Substitutions in a minibinder against an Achromobacter acyl carrier protein

Target, Achromobacter acyl carrier protein: MVNVDTVVQIIRSQDLIPDFSTFDPSATFTDNGIDSLDQMTIHLGIEEHFHIKFTEDELGQAQSATQITALLNARGL

Starting minibinder: SFIREFLSLLKELRDKVREGDKKEAVEVLKRIIDMLGERVSEDDPEVQELIAALNEFMDNIDSPDYKEKFDAVIVKMNVFIRLVQ

Predicted structure:
């Protein structure tokens, strides 16, 4: 039900990337040049939008926009 | 919200550390410590550990490895944010 474009727009809304045209949704946040503090901001933004809290196992798998999309769909969101 | 305000100060701190602006980094650190002391219970062991890490980093701002020490502080910040969320 959730598509990756929804996740990408939530990430964009966190205002972490000066030139968002460079963002690759299939690459890890680290490969996109997004540091651990900004990754924490992304995870928080996703959790706030969907009113969820990722488990520790899910956080380990939440390293890209496509992976987050898959996690949200696995939850039935 | 508290978490968003906290993140904003952490991002400011990150920027000052990266720029090598140690005086401003110390000022931001003091603001973070004050916020934690005013807005969060100091009885919480995670808060105590966090404040201790911030004080340790601040006391060692002139150390040649201060950027590595900052990375360790960020790890503790991640734990804290997950707990208070």
């Amino acid at each position: 039900m959730v598509n990756v474009d929804t996740v990408v727009q939530i990430i964009r809304s966190q205002d972490l990337i000066p030139d968002f045209s460079t963002f690759d949704p299939s690459a890890t946040f680290t490969d996109n040049g997004i540091d651990s503090l900004d990754q924490m901001t992304i995870h928080l933004g996703i959790e706030e939008h969907f009113h969820i809290k990722f488990t520790e196992d899910e956080l380990g798998q939440a390293q890209s926009a496509t992976q987050i999309t898959a996690l949200l769909n696995a939850r039935g969101l | 919200s508290f978490i968003r305000e906290f993140l904003s100060l952490l991002k400011e701190l990150r920027d000052k550390v990266r720029e090598g602006d140690k005086k401003e980094a110390v000022e931001v650190l003091k603001r973070i410590i004050d916020m934690l002391g005013e807005r969060v219970s100091e009885d919480d062991p995670e808060v105590q550990e966090l404040i201790a890490a911030l004080n340790e980093f601040m006391d060692n701002i002139d150390s040649p490895d201060y950027k590595e020490k900052f990375d360790a502080v960020i790890v503790k910040m991640n734990v804290f944010i997950r707990l208070v969320q």

All structures here were computer models, and every effect on binding was predicted by scoring them rather than measured.

1. M77F/R82E/Q85N came out behind the starting design, the first reference, in the prediction. In the binder's fourth helix, Arg82 had formed a salt bridge with target Glu47, hydrogen-bonded to the Phe54 backbone and rested against Leu59. Glu82 traded these for a backbone hydrogen bond to target Lys53 and put negative charge near target Glu56, a plausible source of repulsion. Binder Phe77 reached target Met40, while Asn85 lay against Lys53 and lost the hydrogen bond to Glu47.

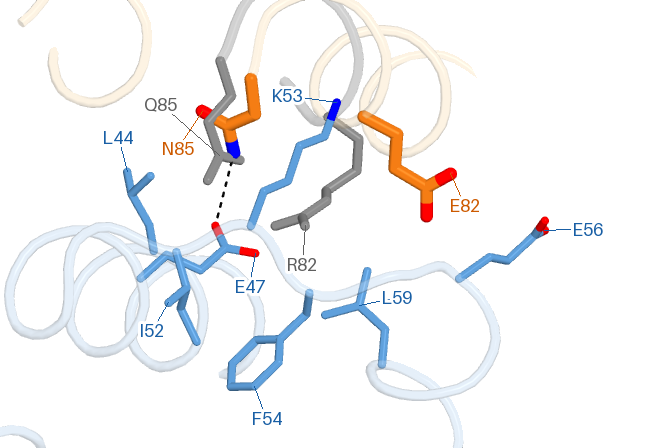
R82E and Q85N near target Glu47, Lys53, Glu56 and Leu59, with old side chains gray, new ones orange and target residues blue. Throughout, dashed lines are the polar contacts of just the one model drawn; a bond that most other predictions lack is treated as absent in the text.

2. I74Y/N78S was predicted to impair binding greatly. Binder Ile74 had only grazed target Ser36, whereas tyrosine hydrogen-bonded to it and to the Leu37 backbone. One turn along the fourth helix, however, Ser78 lost most of asparagine's contact with target Met40. New hydrogen bonds need not be a net gain, since polar groups must shed water to form them.

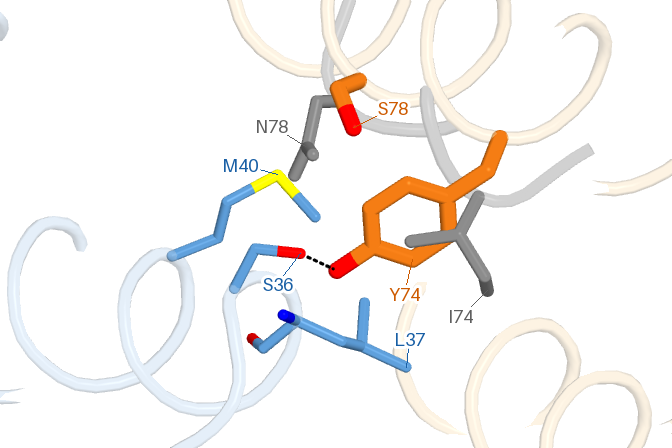
I74Y and N78S beside target Ser36, Leu37 and Met40.

3. R4K/R14L scored far below the reference. In the binder's first helix, Arg4 had hydrogen-bonded to target Gln14, lain against Leu44 and paired with Glu48, while Arg14 had formed salt bridges with target Asp35 and Asp38. Lys4 merely brushed Glu48, Leu14 hardly reached Asp35, and the binder shifted. The arginines may have anchored the helix, though neither was replaced alone.

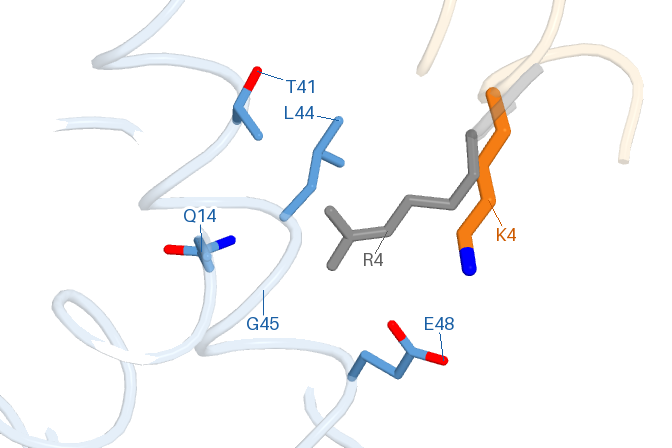
R4K with target Gln14, Leu44 and Glu48.

4. R4N/R14K/N78K was far inferior by the score. Binder Lys14 kept the salt bridges to target Asp35 and Asp38, and Lys78 still met target Met40. The short, neutral Asn4 made no lasting contact, and binder Lys11 lost its hydrogen bond to target Thr41. Preserving charge at position 14 was not enough, perhaps because Arg4 was gone.

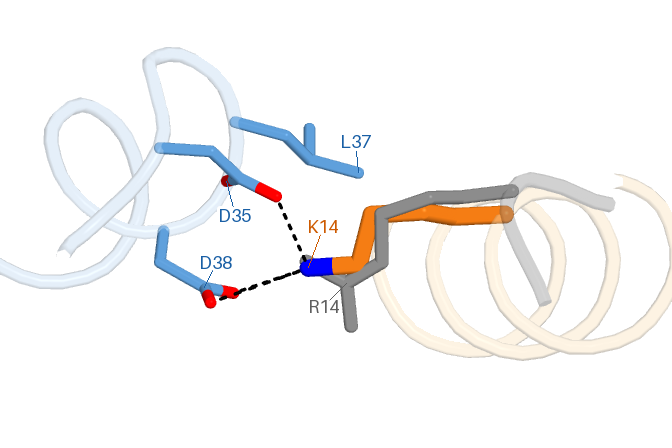
R14K facing target Asp35, Leu37 and Asp38.

5. L10V/R14F/Q85K fell far behind in the prediction. At the binder's tail, Lys85 gained a salt bridge to target Glu47 and contacts with Leu44 and Lys53. In the first helix, Val10 and Phe14 both touched target Leu37, but phenylalanine could not pair with the aspartates, and binder Arg18 also let go of Asp35. Those losses probably outweighed the new ion pairs, including one between binder Lys11 and target Asp38.

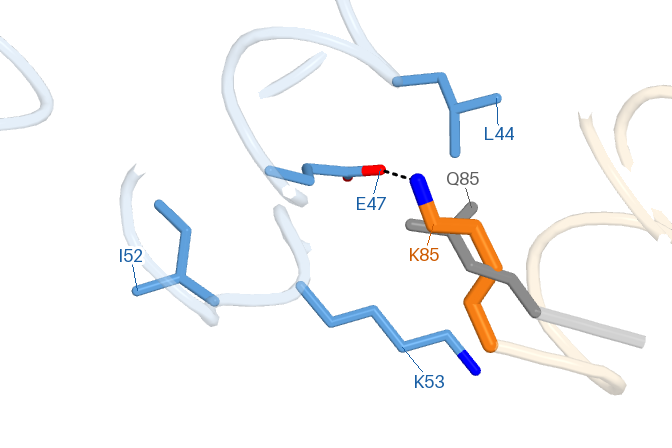
Q85K among target Leu44, Glu47, Ile52 and Lys53.

6. L10W/R18A/I74V scored below the reference. Despite its bulk, binder Trp10 made less contact with target Leu37 than leucine had, although Val74 now reached that residue. Ala18 gave up the first helix's salt bridge from that position to target Asp35. Either a poorer hydrophobic fit or the missing charge could have been responsible.

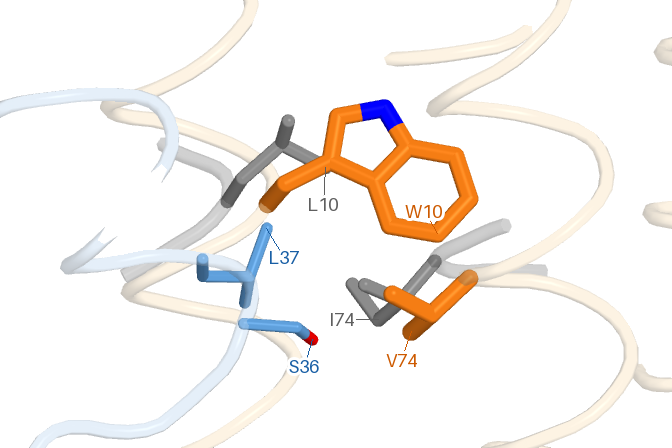
I74V and L10W around target Ser36 and Leu37.

7. R18Y/I74L/N78V was predicted to impair binding. Binder Leu74 only skimmed target Ser36 and Leu37, and Val78 met Met40 as asparagine had. The clearest change was that Tyr18 had no steady partner, again suggesting some value in arginine's pairing with target Asp35.

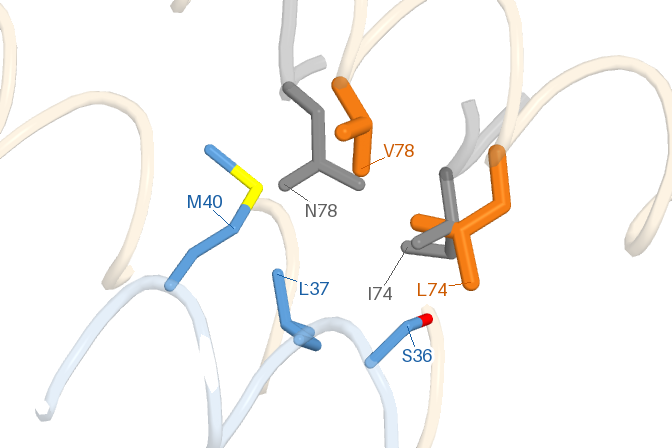
N78V and I74L next to target Ser36, Leu37 and Met40.

8. M77A/R82I came out ahead in the prediction and became the reference. Neither methionine nor alanine at binder position 77 held a steady target contact. Ile82 gave up arginine's bonds to target Glu47 and Phe54 but stayed against Leu59. Binder Leu7 now reached target Met40, and Ile81 left Met40 and made a backbone hydrogen bond to Lys53. A compact hydrophobic group may have suited Leu59 better than a charged one, although Ala77 could have contributed.

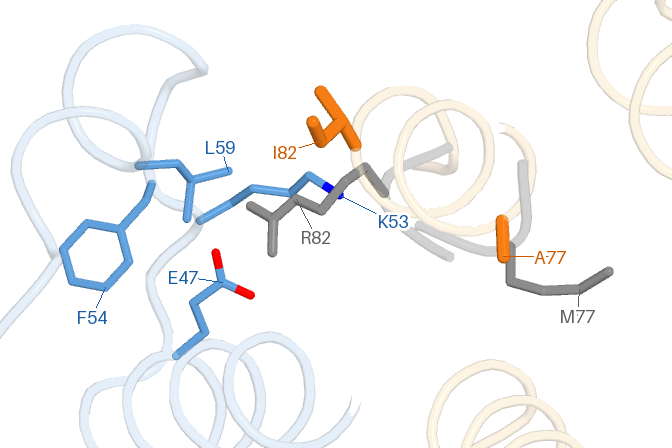
R82I and M77A with target Glu47, Lys53, Phe54 and Leu59.

9. L10R/R14I scored far below the new reference, and the binder could not be placed with confidence. Binder Leu10 had lain against target Leu37, and Arg14 had paired with Asp35 and Asp38. The substitutions put charge at the hydrophobic site and a hydrocarbon at the acidic one, a likely mismatch, though the new contacts remained unknown.

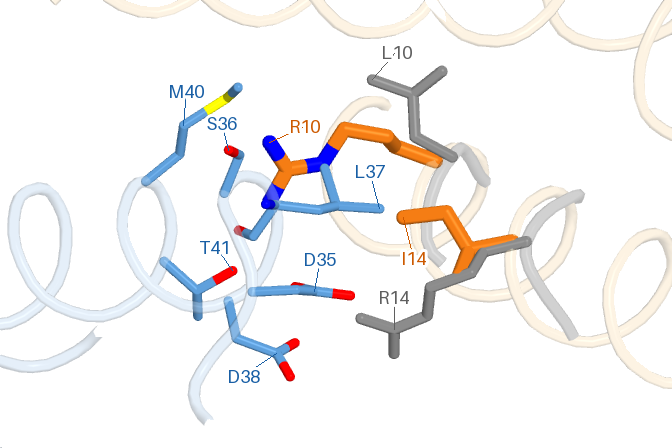
R14I and L10R, overlaid on the reference pose, near target Asp35, Leu37 and Asp38.

10. K11A/R39S was superior by the score and was carried forward. Binder Lys11 had touched target Leu37 and hydrogen-bonded to Thr41, whereas alanine only grazed Leu37, so those interactions appeared dispensable. Position 39, in the binder's second helix, had no steady target contact before or after. Binder Ile82 gained contact with target Glu56, but the contacts offered no clear explanation for the improvement.

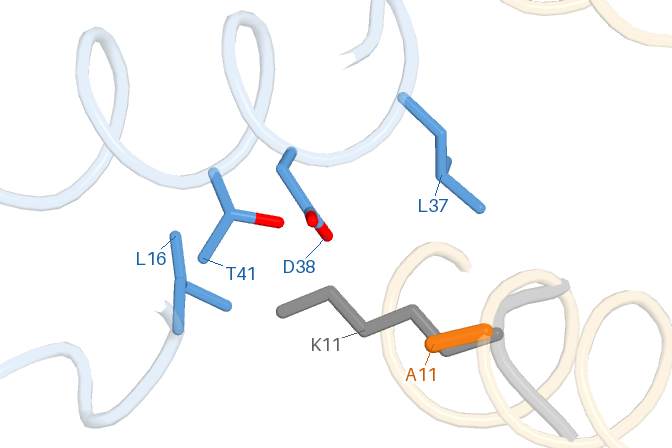
K11A opposite target Leu16, Leu37, Asp38 and Thr41.

11. L10I/R14N/I82S was predicted to impair binding severely, leaving no reliable model of the complex. Asparagine lacked the charge and reach with which binder Arg14 had engaged target Asp35 and Asp38. Serine removed the hydrophobic bulk that had met target Leu59, and Ile10 reshaped the side chain facing Leu37. Their separate effects could not be told apart.

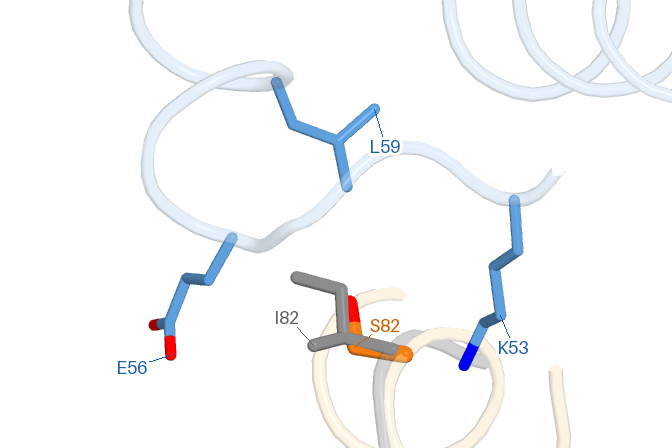
I82S, superimposed on the reference pose, by target Lys53, Glu56 and Leu59.

12. R14M/I74N came out far behind in the prediction, again with an uncertain placement. Methionine is long and flexible but cannot reproduce binder Arg14's salt bridges to the target aspartates. Binder Ile74, which by now rested against target Leu37, became polar. Both changes plausibly weakened the same patch.

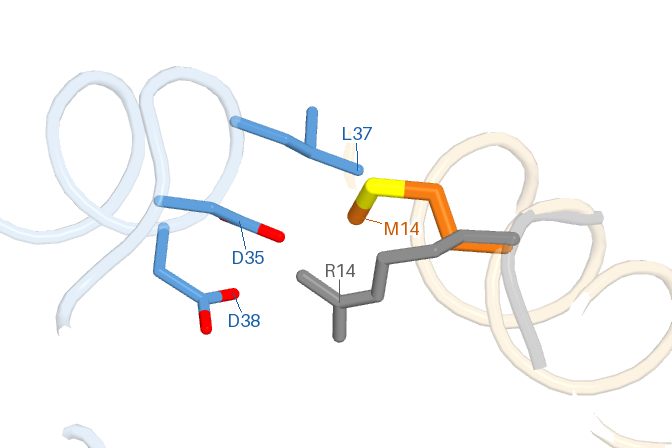
R14M, laid onto the reference pose, beside target Asp35, Leu37 and Asp38.

13. R4N/Q85S scored well below the reference. Binder Ser85 touched target Lys53 as glutamine had, but Asn4 lost arginine's contacts with Gln14, Leu44 and Glu48. Binder Ile3 and Leu7 also came away from target Leu44 and Met40, respectively. Because Arg14 remained, this strengthened the inference that Arg4 mattered in its own right.

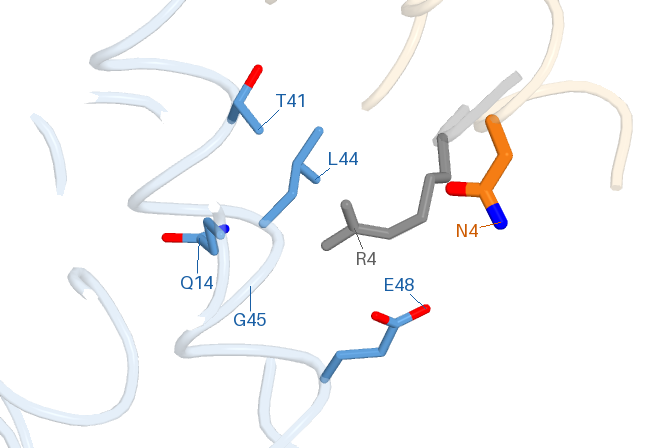
R4N with target Gln14, Leu44 and Glu48.

14. I3Q/L10F/N78S was inferior by the score. In the binder's first helix, Gln3 still met target Leu44 and Phe10 still met Leu37, while Ser78 stayed against Met40. The unchanged partners did not explain the decline, though polar glutamine may have been a poorer neighbour for leucine.

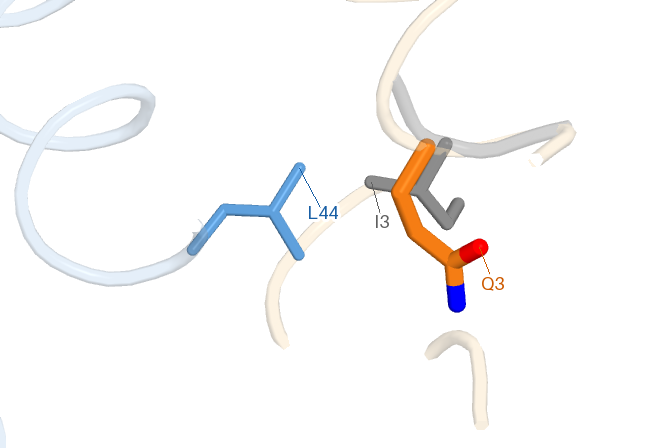
I3Q next to target Leu44.

15. L29I/E42K/E56D was predicted to improve binding and became the reference. These binder positions lay in the second helix, the following loop and the third helix, and none contacted the target steadily before or after. Contacts therefore could not account for the gain. Effects on the binder's fold, or a less negative charge near an acidic target, were possibilities only.

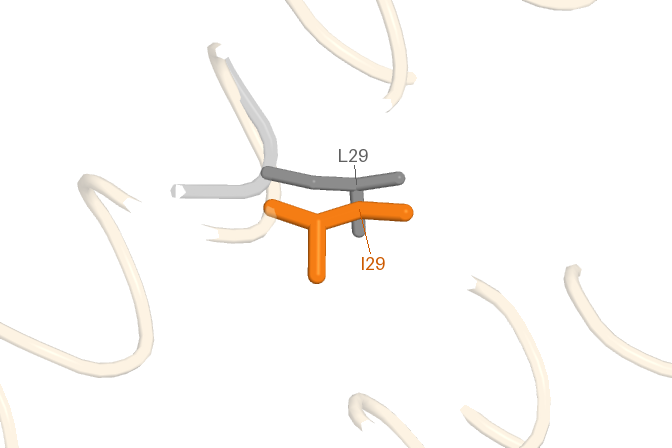
L29I, with no target residue near enough to be drawn.

16. I74V/I82L came out behind in the prediction. Binder Ile74 had sat against target Leu37, but the smaller valine only brushed Ser36, Leu37 and Met40. Binder Ile82 had met target Glu56 and Leu59, whereas leucine made just glancing contact with Lys53 and Leu59. Both positions stayed hydrophobic, so size and branching seemed to matter too.

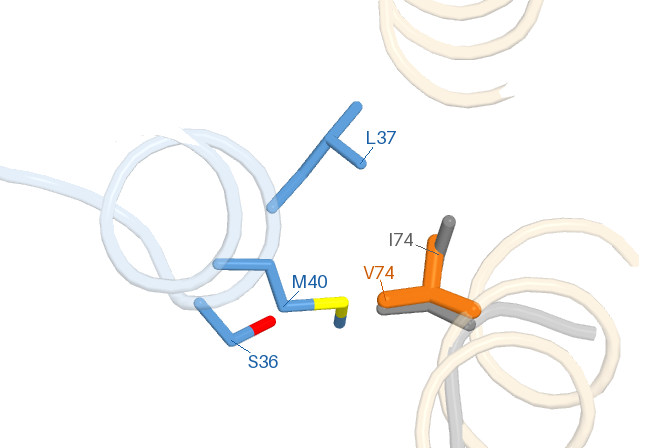
I74V near target Ser36, Leu37 and Met40.

17. I3L/L7V scored far below the reference. Binder Leu3 kept the contact with target Leu44. Leu7 had spanned target Met40 and Leu44, but the shorter valine reached only Leu44, and binder Ile81 picked up Met40. The lost reach may have been costly, as may valine's weaker preference for helices, though L7V was not tested alone.

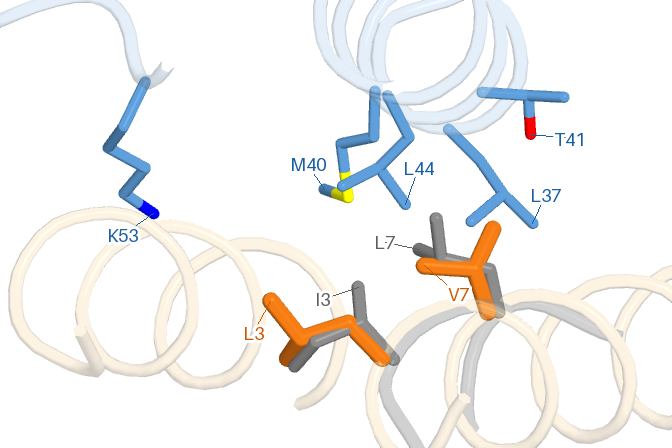
L7V and I3L with target Leu37, Met40 and Leu44.

18. R18A/N78I/L83M was predicted to impair binding. Binder Ala18 lost the salt bridge to target Asp35, and Met83 lost leucine's faint contact with target Glu56. Ile78 touched target Ser36 as well as Met40, yet binder Ile3 left Leu44, Ile74 left Leu37, and Ile81 lost its backbone bond to Lys53 while gaining Met40. The local gains seemed not to repay these wider losses.

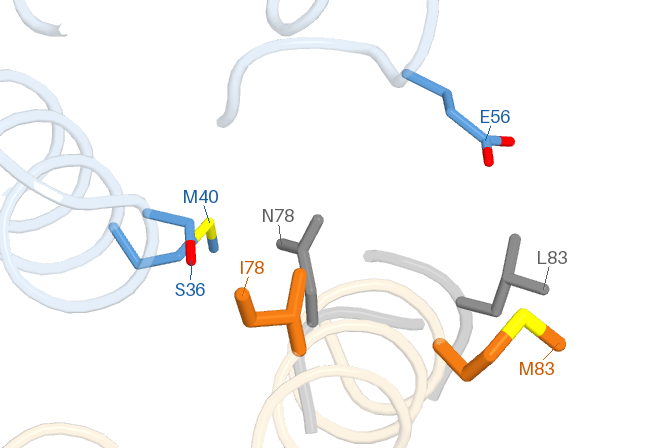
N78I and L83M near target Ser36, Met40 and Glu56.

19. L10F/N78V was far inferior by the score. Binder Phe10 stayed against target Leu37, and Val78 added Ser36 to its Met40 contact. However, binder Arg14 and Ile74 both lost contact with Leu37, and Ile81's backbone bond to target Lys53 disappeared. The new side chains may have kept their partners while displacing their neighbours.

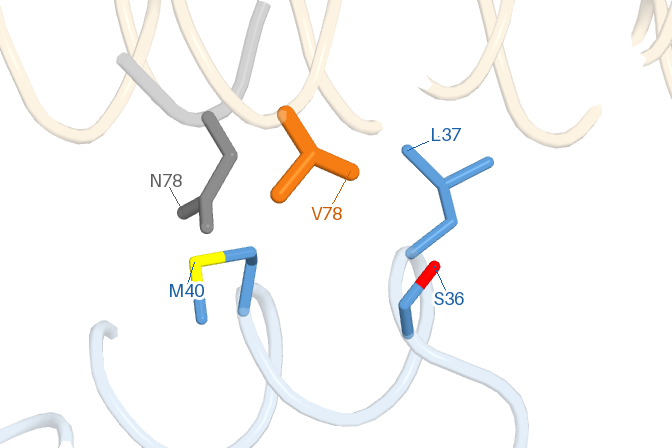
N78V beside target Ser36, Leu37 and Met40.

The best design was variant 15, which combined M77A/R82I, K11A/R39S and L29I/E42K/E56D. It scored far above the start, and its interface was predicted with confidence.

Final minibinder: SFIREFLSLLAELRDKVREGDKKEAVEVIKRIIDMLGESVSKDDPEVQELIAALNDFMDNIDSPDYKEKFDAVIVKANVFIILVQ

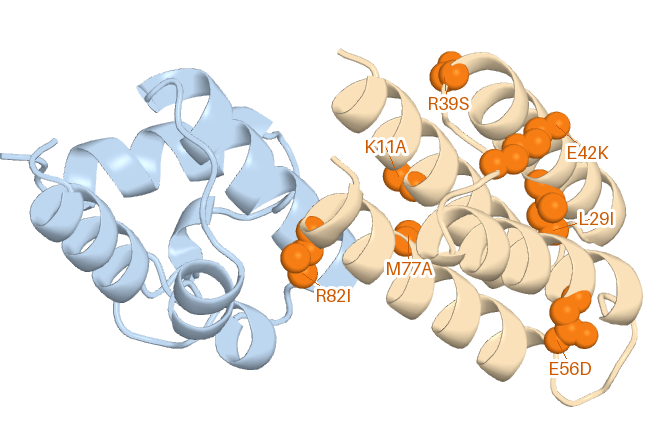
The final complex, with the target pale blue, the binder pale orange and side chains that differ from the start as orange spheres.

The predictions favored a hydrophobic centre flanked by arginines, presented by the binder's first and fourth helices. Binder Ile3 and Leu7 covered target Leu44, Leu7 and Asn78 met Met40, and Leu10 and Ile74 lay against Leu37. On one side, binder Arg4 engaged target Gln14 and Glu48. On the other, Arg14 paired with target Asp35 and Asp38, supported by Arg18 at Asp35. At the binder's end, Ile82 met target Glu56 and Leu59, while Ile81 and Gln85 made backbone hydrogen bonds with Lys53. Alanine was accommodated at binder positions 11 and 77.

Since substitutions always came in groups, preferences at single positions remained inferences. The predictions favored keeping the arginines, especially at 4 and 14, along with medium-sized aliphatic side chains at 3, 7, 10, 74 and 82 and asparagine at 78. They disfavored variants with aromatics at 10 or 74, a shorter side chain at 7, an acid at 82 near target Glu56, or any of the replacements tried at 78, even when these added contacts.